Biochemist: The target is a bacterial maleamate amidohydrolase, with this sequence: MKSSDVYQEKGFNKSFSLSAPFGLLLVDFCGAFVHGDALGGGNIAAAAARSVDLLRYARERCWPVAHAKIIFAMDKSDANVWAEKIPLLLTLTESNPEADFIRELQPAPDEFVVQKNVASAFWEGTLTGWLRYKHHVKTVVIAGCTTSGCVRASAVDAVSYGFRTVVITDCVGDRSIAAHEASLSDLKAKYSETLSISEFMSMTEATT

The starting minibinder is: GKRYLTDEEFDELTAEYLKIRAKKRKAKRRAAGEDDSITEEDLFQQPNFTKEESEDFVEFLRERQ

The two are predicted to dock like this:
């Protein structure tokens, strides 16, 4: 039995309404992950390319948009257990151009930037307040990389903070396609709606 | 106004771009005096989209919307 079949059989995969207002969260689409030899790979570049349309779609609707990136201090004063696990993360500093957002997904001046040294974009920062209290977002739309890593961590935290979430399946990517698929299956079963960009656009257009 | 690619259009254009990329990589290897045989890596997204290729791919998609 496929893993998705087991979830369905056990009463997982239930749906919830995707309610406006929407906000878009782009997770970690920096040069190092999108086209870096050391940290990139898999379907991450394709997901980033597809996310250009998603970002344009959100901007056309004047949705709040947040962008997360991993930044460690130049002097490593904020190195942590995660950096012990993945020492290459310490190369992601403000002085490293590959730690910055790719050219096609640069934040606009009114968009929110999350700098983090952990997986989740929601951990111990101001993103929750900006989405919930400033912009009254009820549903967070999630794109980014990696599907199994920072995307998953951020989606779980968003749910824990009471947001409805939708992960856009062709706008998230991972170095391992198997990890990507397994993570989407888990996200769909337990935490998020999962829709392709076309399915998402069709649904949001139909409700206006 | 601009339109959005369907999932099928995106998949088809992605496959088309990978063929263009393979030809460009072949030409660069030939100009450098290297073995210019087209490889499986040239035809798949993984794992080595360069920065130039990633930016070129986004422009390729935009031009076809």
């Amino acid at each position: 039995m496929k893993s998705s079949d087991v979830y369905q059989e056990k009463g997982f995969n239930k749906s919830f309404s995707l309610s406006a207002p929407f906000g878009l969260l782009l997770v970690d689409f920096c040069g190092a992950f999108v086209h870096g030899d050391a940290l990139g790979g898999g379907n991450i570049a394709a997901a980033a390319a597809r996310s250009v349309d998603l970002l344009r779609y959100a901007r056309e609707r004047c949705w709040p948009v947040a962008h997360a990136k991993i930044i460690f201090a130049m002097d490593k004063s904020d190195a942590n257990v995660w950096a012990e696990k993945i020492p290459l993360l310490l190369t992601l500093t403000e002085s490293n151009p590959e730690a910055d957002f790719i050219r096609e997904l640069q934040p606009a001046p009114d968009e929110f930037v999350v700098q983090k040294n952990v997986a989740s974009a929601f951990w111990e920062g101001t993103l929750t307040g900006w989405l919930r209290y400033k912009h009254h977002v009820k549903t967070v739309v999630i794109a980014g990389c990696t599907t199994s890593g920072c995307v998953r961590a951020s989606a779980v935290d968003a749910v824990s903070y009471g947001f409805r979430t939708v992960v856009i399946t062709d706008c998230v990517g991972d170095r391992s396609i198997a990890a990507h698929e397994a993570s989407l299956s888990d996200l769909k079963a337990k935490y998020s709606e999962t829709l392709s960009i076309s399915e998402f656009m069709s649904m949001t257009e139909a409700t206006t | 106004g601009k339109r959005y690619l369907t999932d099928e259009e995106f998949d088809e254009l992605t496959a088309e771009y990978l063929k263009i990329r393979a030809k460009k990589r072949k030409a660069k290897r030939r100009a450098a005096g290297e073995d210019d045989s087209i490889t499986e890596e040239d035809l798949f997204q993984q794992p080595n989209f360069t920065k130039e290729e990633s930016e070129d791919f986004v422009e390729f998609l935009r031009e076809r919307q």

Structural biologist: Nothing here is measured in a lab; every structure and every effect on binding is a computed prediction.

Biochemist: I'm thinking about Q to R at position 65, the binder's last residue, where the glutamine hydrogen-bonds to target D53. Worth it?

Structural biologist: Probably not; binding is predicted to fall. The arginine forms a salt bridge with D53 but sits near target R56, and binder E55 loses its salt bridge to target R103. Repulsion and that loss may outweigh the new pairing. The starting design remains the parent, the best so far, on which each variant is built.

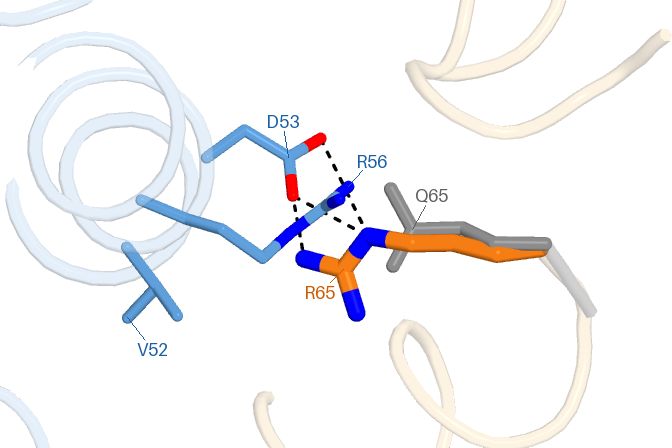
Q to R at position 65, with the old side chain gray, the new one orange, and target V52, D53 and R56 blue. Only one of the repeated predictions is pictured each time, with dashes for its possible hydrogen bonds; a bond that most other predictions lack is treated as absent in the text.

Biochemist: Good or bad for binding: R to D at position 3 with F to Y at 49? Both are in binder loops. R3 hydrogen-bonds through its backbone to target R56, and F49 rests on target A45.

Structural biologist: Very bad, by prediction. The variant has no reliable placement on the target, so there are no new contacts to read. Either the charge reversal or a hydroxyl beside a nonpolar contact could be responsible.

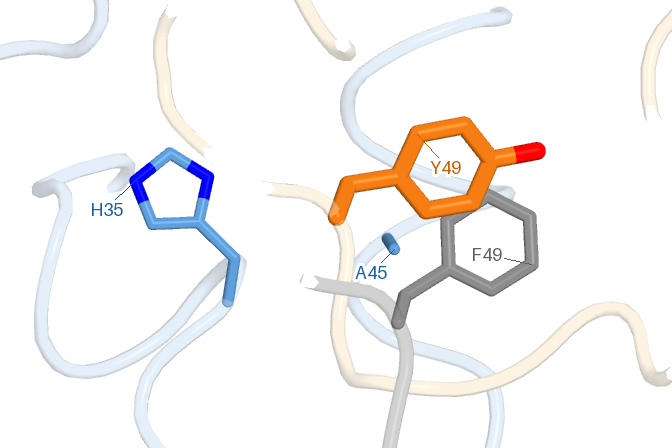
F to Y at position 49, with target H35 and A45.

Biochemist: What consequence do K to E at position 2 and V to I at 58 have? K2 lies against target R56, while V58, in the binder's third helix, touches target A49, V52 and E104.

Structural biologist: Predicted binding becomes much weaker, and the docking is uncertain. Glutamate might look a natural partner for R56, and isoleucine adds only one carbon, so the old contacts offer no clear explanation.

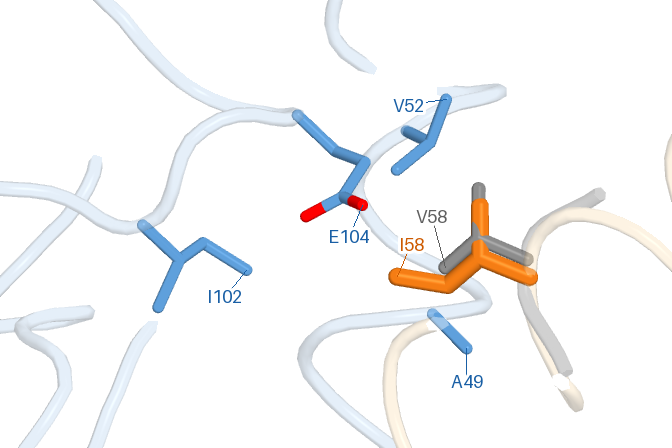
V to I at position 58, with target A49, V52, I102 and E104.

Biochemist: Is F to R at position 49 worthwhile, together with E to L at 55? F49 has that A45 contact. E55, in the third helix, lies against target R103 and E104, pairing with the arginine's charge.

Structural biologist: Probably not; a steep fall in binding is predicted, with no dependable bound structure. Leucine cannot keep the salt bridge, and arginine brings charge to a nonpolar contact. Either could hurt.

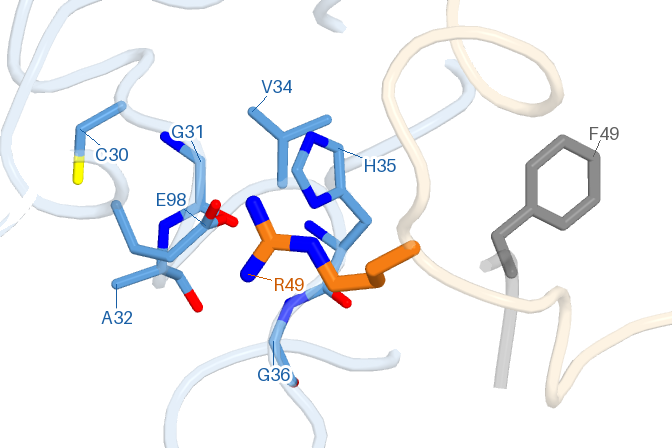
F to R at position 49, with the variant overlaid on the parent's pose near target V34, H35 and E98.

Biochemist: Good or bad: D to Q at position 7 plus P to H at 47? D7, in the first helix, forms a salt bridge with target R50 and hydrogen-bonds to S196 and S198, though target D170 is close. Loop residue P47 grazes target G41 and G42.

Structural biologist: Very bad in the prediction, which settles on no convincing complex. I suspect the short, charged aspartate suits that polar cluster better than glutamine, but removing proline could also loosen the loop.

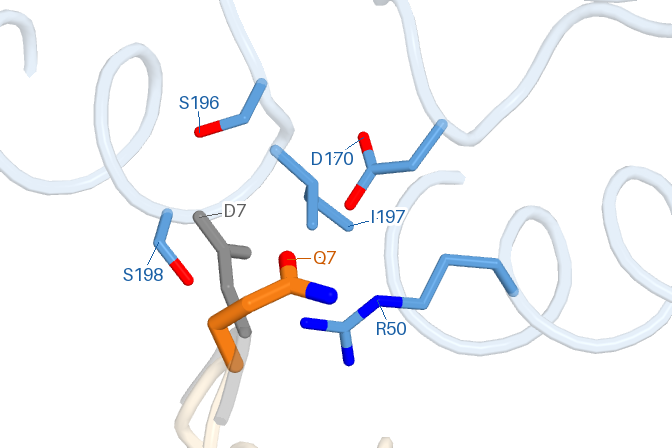
D to Q at position 7, with target R50, D170, S196 and S198.

Biochemist: What does R to K at position 3 do alone? The arginine's hydrogen bond to target R56 comes from its backbone.

Structural biologist: Binding is expected to weaken. Lysine only brushes R56, and neighbouring binder Y4 loses its hydrogen bond to the backbone of target Y57. Keeping the charge seems insufficient; arginine may help position this stretch of chain.

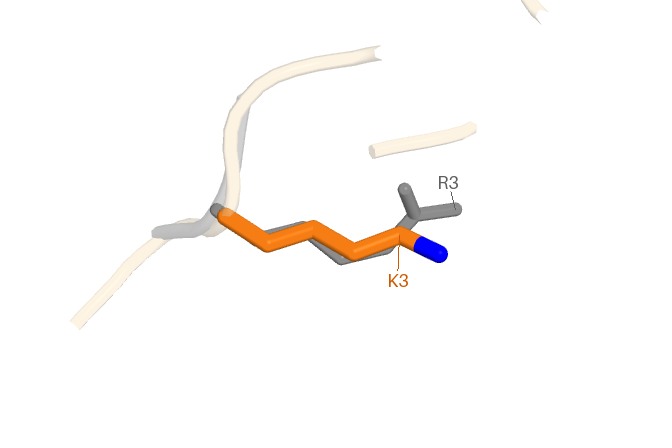
R to K at position 3, with no target residue near enough to be drawn.

Biochemist: How about K to E at position 28 and V to L at 58? K28, in the first helix, has no lasting target contact, whereas V58 meets target A49, V52 and E104. Worth it?

Structural biologist: Probably not; predicted binding drops sharply, and the binder's position is unresolved. Leucine may fit the valine's space poorly, although the charge reversal could disturb the binder itself.

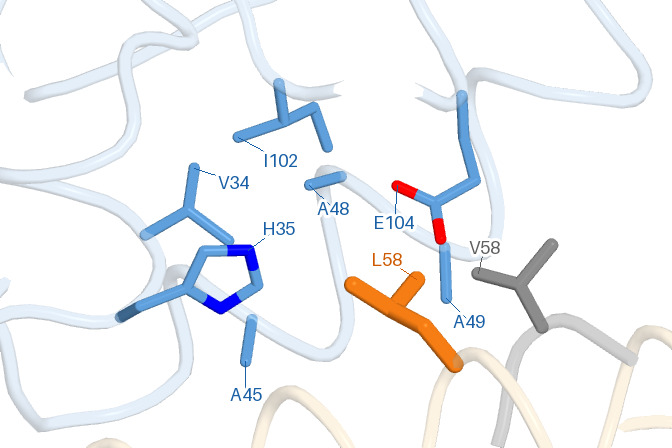
V to L at position 58, with target residues including V34, A49, I102 and E104.

Biochemist: Good or bad: K to D at position 2 with L to W at 61? K2 leans on target R56, and L61, in the third helix, only skims target A49.

Structural biologist: Very bad, as modelled, with no trustworthy docking. Tryptophan may be too bulky there. Both variants with an acid at position 2 fare poorly, but each has a second edit, so the acid cannot be singled out.

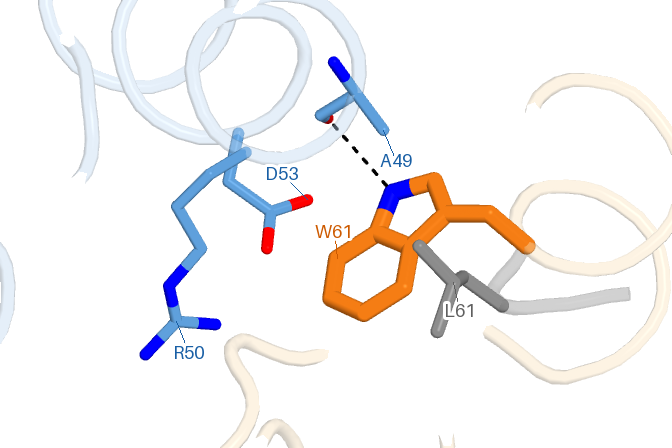
L to W at position 61, with target A49, R50 and D53.

Biochemist: What follows from Y to W at position 4 and L to V at 61? Y4 nestles against target D53, R56, Y57 and M201, hydrogen-bonding to E60 and the Y57 backbone. L61 has its slight A49 contact.

Structural biologist: Predicted binding becomes far weaker, without a credible bound arrangement. The larger ring may not fit the tyrosine's site, or valine, a poorer helix former than leucine, may unsettle the third helix.

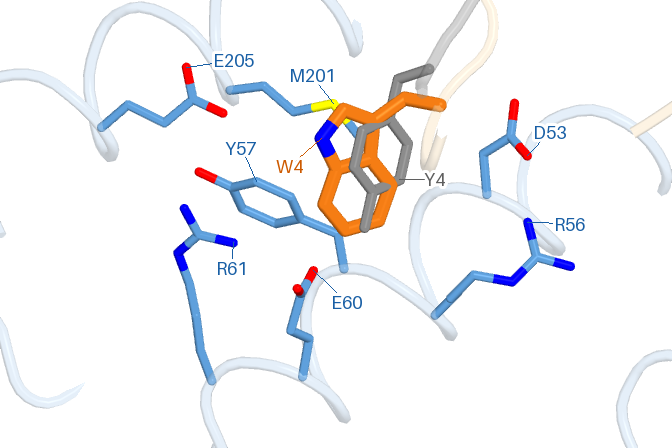
Y to W at position 4, with target D53, R56, Y57, E60 and M201.

Biochemist: I'm considering V to K at position 58 by itself, where the valine touches target A49, V52 and E104. Worth it?

Structural biologist: Probably not; a large loss of binding is predicted, and no placement is convincing. This time the position is isolated. Lysine could in principle pair with E104, but together with the isoleucine and leucine variants, this suggests a space suited to something small and nonpolar.

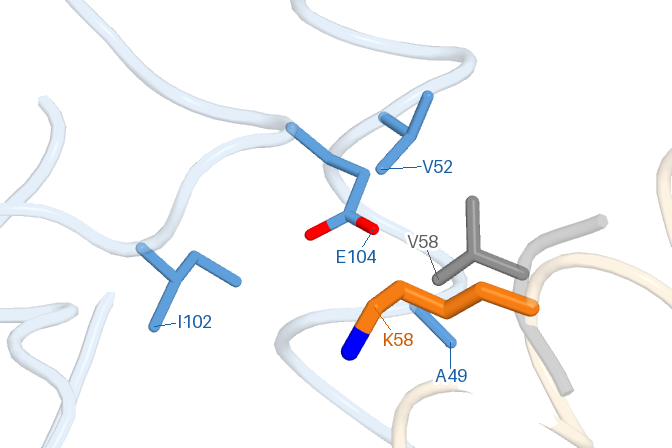
V to K at position 58, with target A49, V52, I102 and E104.

Biochemist: Good or bad: F to Y at position 10 and Q to N at 65? F10, in the first helix, lies against target R50, and Q65 hydrogen-bonds to target D53.

Structural biologist: Very bad, according to the prediction, which leaves the complex uncertain. The hydroxyl might be awkward to accommodate, or asparagine too short to reach D53. The contacts don't explain so large an effect from such modest edits.

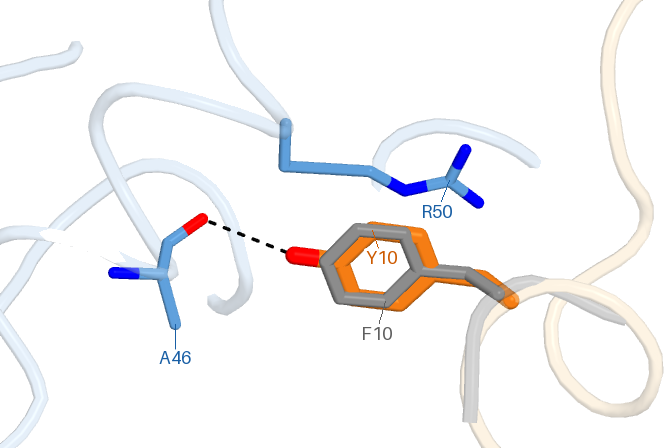
F to Y at position 10, with target A46 and R50.

Biochemist: What consequence do Y to F at position 4 and L to K at 18 have? Y4 has its ring contacts and its hydrogen bonds to target E60 and Y57. L18, in the first helix, makes no stable contact with the target.

Structural biologist: Predicted binding becomes stronger, and this variant is the new parent. Phenylalanine keeps the packing with target D53, R56, Y57 and M201 but loses the hydrogen bonds. K18 stays off the target, and binder Q46 leaves target G42. None of that explains a gain, though lysine might suit the binder's own surface better.

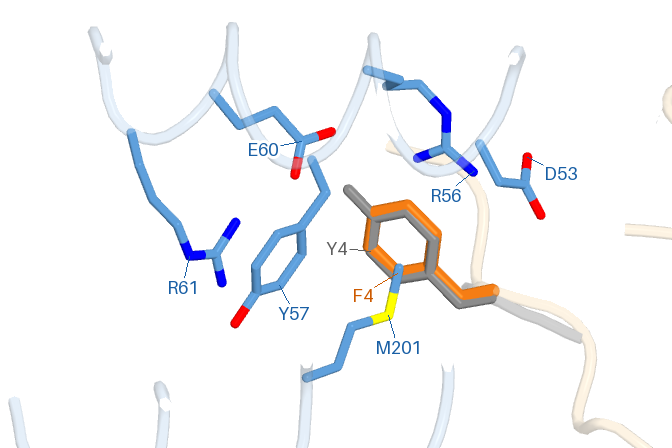
Y to F at position 4, with target D53, R56, Y57, E60 and M201.

Biochemist: Is it worth changing F back to Y at position 4, along with S to F at 54? F4 has those ring contacts, and S54, in the third helix, just reaches target V34 and H35.

Structural biologist: Probably, yes. A gain in binding is predicted, and both edits join K18 in the parent. Y4 recovers its hydrogen bonds. F54 spreads across target V34, H35, A45, A48, A49, I102 and E104, while binder V58 loses touch with target V52. Covering a largely nonpolar patch that serine leaves open is a plausible reason, although the tyrosine may contribute.

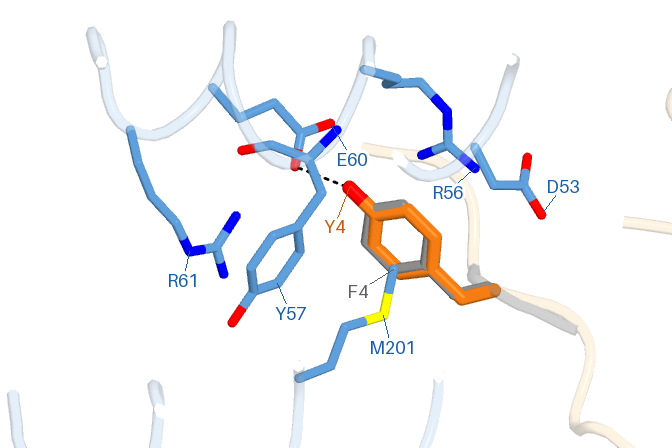
F to Y at position 4, with target D53, R56, Y57, E60 and M201.

Biochemist: Good or bad: F to Y at position 54, where the ring covers that patch around target V34, A48 and I102?

Structural biologist: Neither; predicted binding is about the same, and the parent keeps F54. Tyrosine retains most of the packing, gives up target E104 and hydrogen-bonds to the backbone of target A49. Binder P47 also settles against target G41 and G42. The new bond may merely repay the cost of taking the hydroxyl out of water.

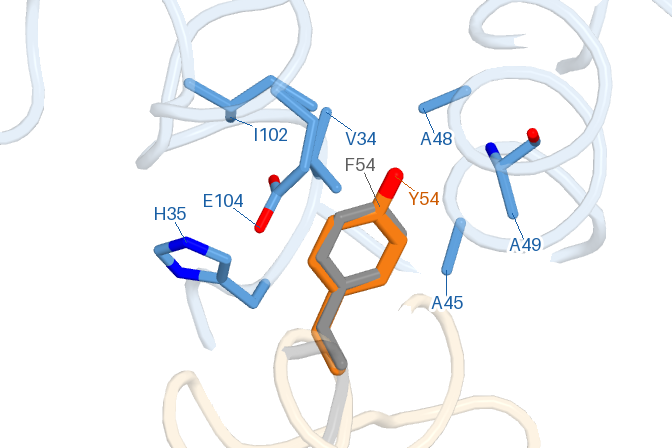
F to Y at position 54, with target V34, H35, A45, A48, A49, I102 and E104.

Biochemist: What does K to G at position 2 do? In the current parent, this loop lysine hydrogen-bonds to target R56 through its backbone.

Structural biologist: Binding is predicted to strengthen, so G2 is carried forward. The backbone bond survives, and binder P47 gains contact with target G42. Glycine may let the chain settle more easily while removing a positive charge near R56.

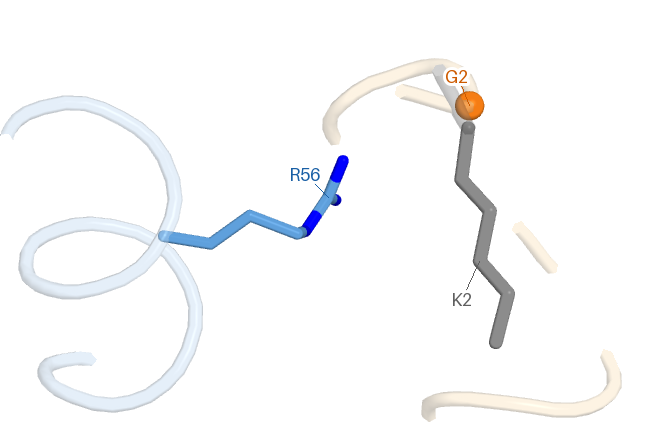
K to G at position 2, with target R56.

Biochemist: I'm thinking about Y to K at position 4 and F to H at 54. Y4 sits against target D53, R56, Y57 and M201, and F54 covers the patch around target V34 and I102. Worth it?

Structural biologist: Probably not; binding is predicted to fall a long way, with no secure docking. Lysine removes the ring at one site, and histidine makes the other smaller and more polar. Both could plausibly cost packing, and their shares cannot be separated.

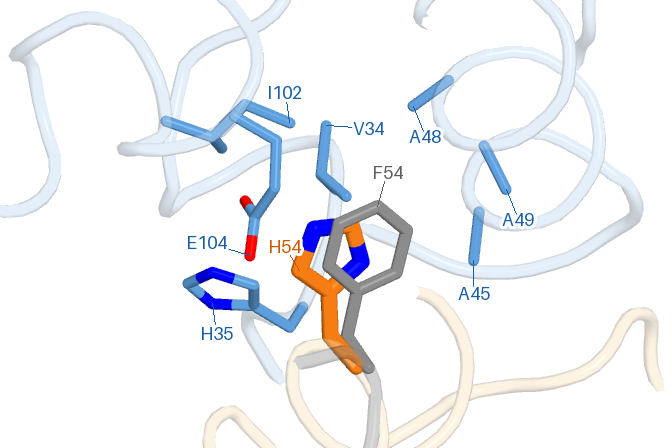
F to H at position 54, with the variant overlaid on the parent's pose near target V34, H35, A48, A49 and I102.

Biochemist: Good or bad: Y to F at position 4 with K to R at 51? Y4 has its packing and hydrogen bonds, and K51, in the third helix, rests on target H35.

Structural biologist: Neither, by prediction, so the parent stands. F4 again keeps the packing without the hydrogen bonds. R51 stays on H35 and adds a salt bridge to target E98. The effects could cancel, but both variants with F4 suggest that the ring matters more than its hydroxyl.

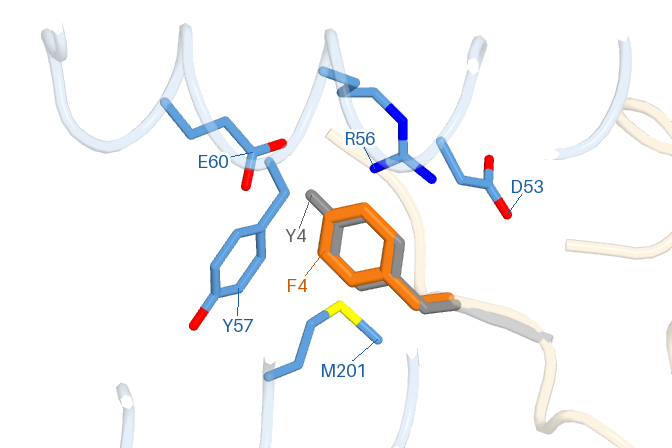
Y to F at position 4, with target D53, R56, Y57, E60 and M201.

Biochemist: What consequence do F to V at position 49 and L to G at 61 have? F49 lies on target A45, and L61 lightly touches target A49.

Structural biologist: Predicted binding becomes much weaker. V49 contacts target H35 instead of A45, G61 has no persistent target contact, and binder Q65 gains a hydrogen bond to target R56. Lost nonpolar bulk could be the cause, as could glycine destabilizing the helix.

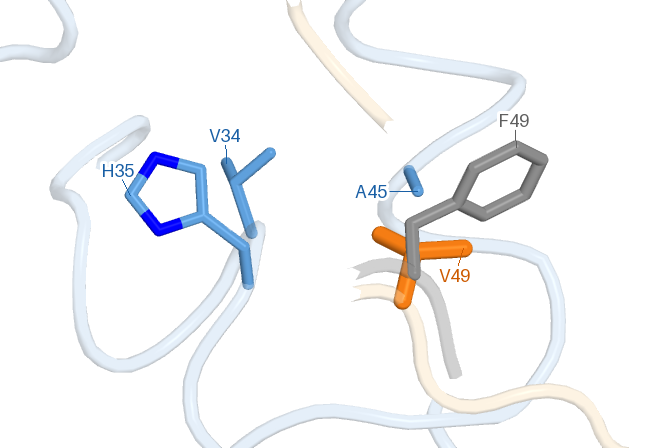
F to V at position 49, with target V34, H35 and A45.

Biochemist: Which design comes out best overall?

Structural biologist: The parent with K to G at position 2, L to K at 18 and S to F at 54, retaining Y4. It has a confidently modelled interface and is predicted to bind far better than the start. Its sequence is: GGRYLTDEEFDELTAEYKKIRAKKRKAKRRAAGEDDSITEEDLFQQPNFTKEEFEDFVEFLRERQ

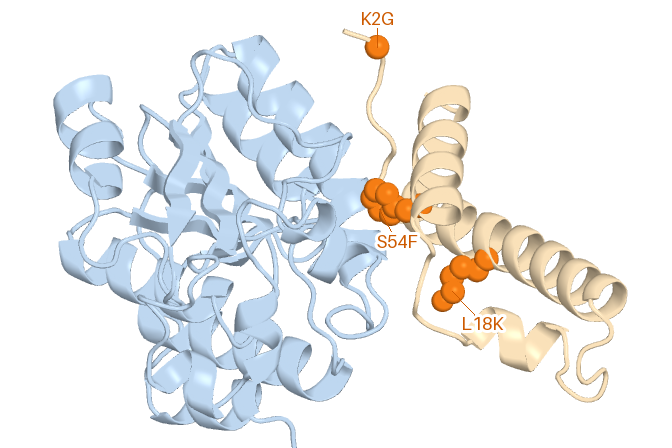
The whole final complex, with the target pale blue, the binder pale orange and the side chains that differ from the start as orange spheres.

Biochemist: So what does this target want from a binder?

Structural biologist: The predictions favor an aromatic ring, tyrosine or phenylalanine, at each of two binder positions: 4, against target D53, R56, Y57 and M201, and 54, over the patch around target V34, A48 and I102. The binder's opening loop supplies backbone hydrogen bonds to target R56 and R50, with glycine preferred to lysine at 2 and arginine to lysine at 3. Small, nonpolar V58 and neutral Q65 are also favored.

The best model keeps binder D7 and E55 paired with target R50 and R103, and binder F10, F49 and F57 packed along the target helix bearing A45, A49 and R50, though no variant tests these individually.

The clearest things to avoid are lysine at binder positions 3 and 58 and arginine at 65. Acids at 2 or 3, larger side chains at 58, tryptophan or lysine at 4, histidine at 54 and replacements at 49 or 61 look risky too, but appear only in paired edits. An added salt bridge or hydrogen bond does not by itself ensure stronger predicted binding.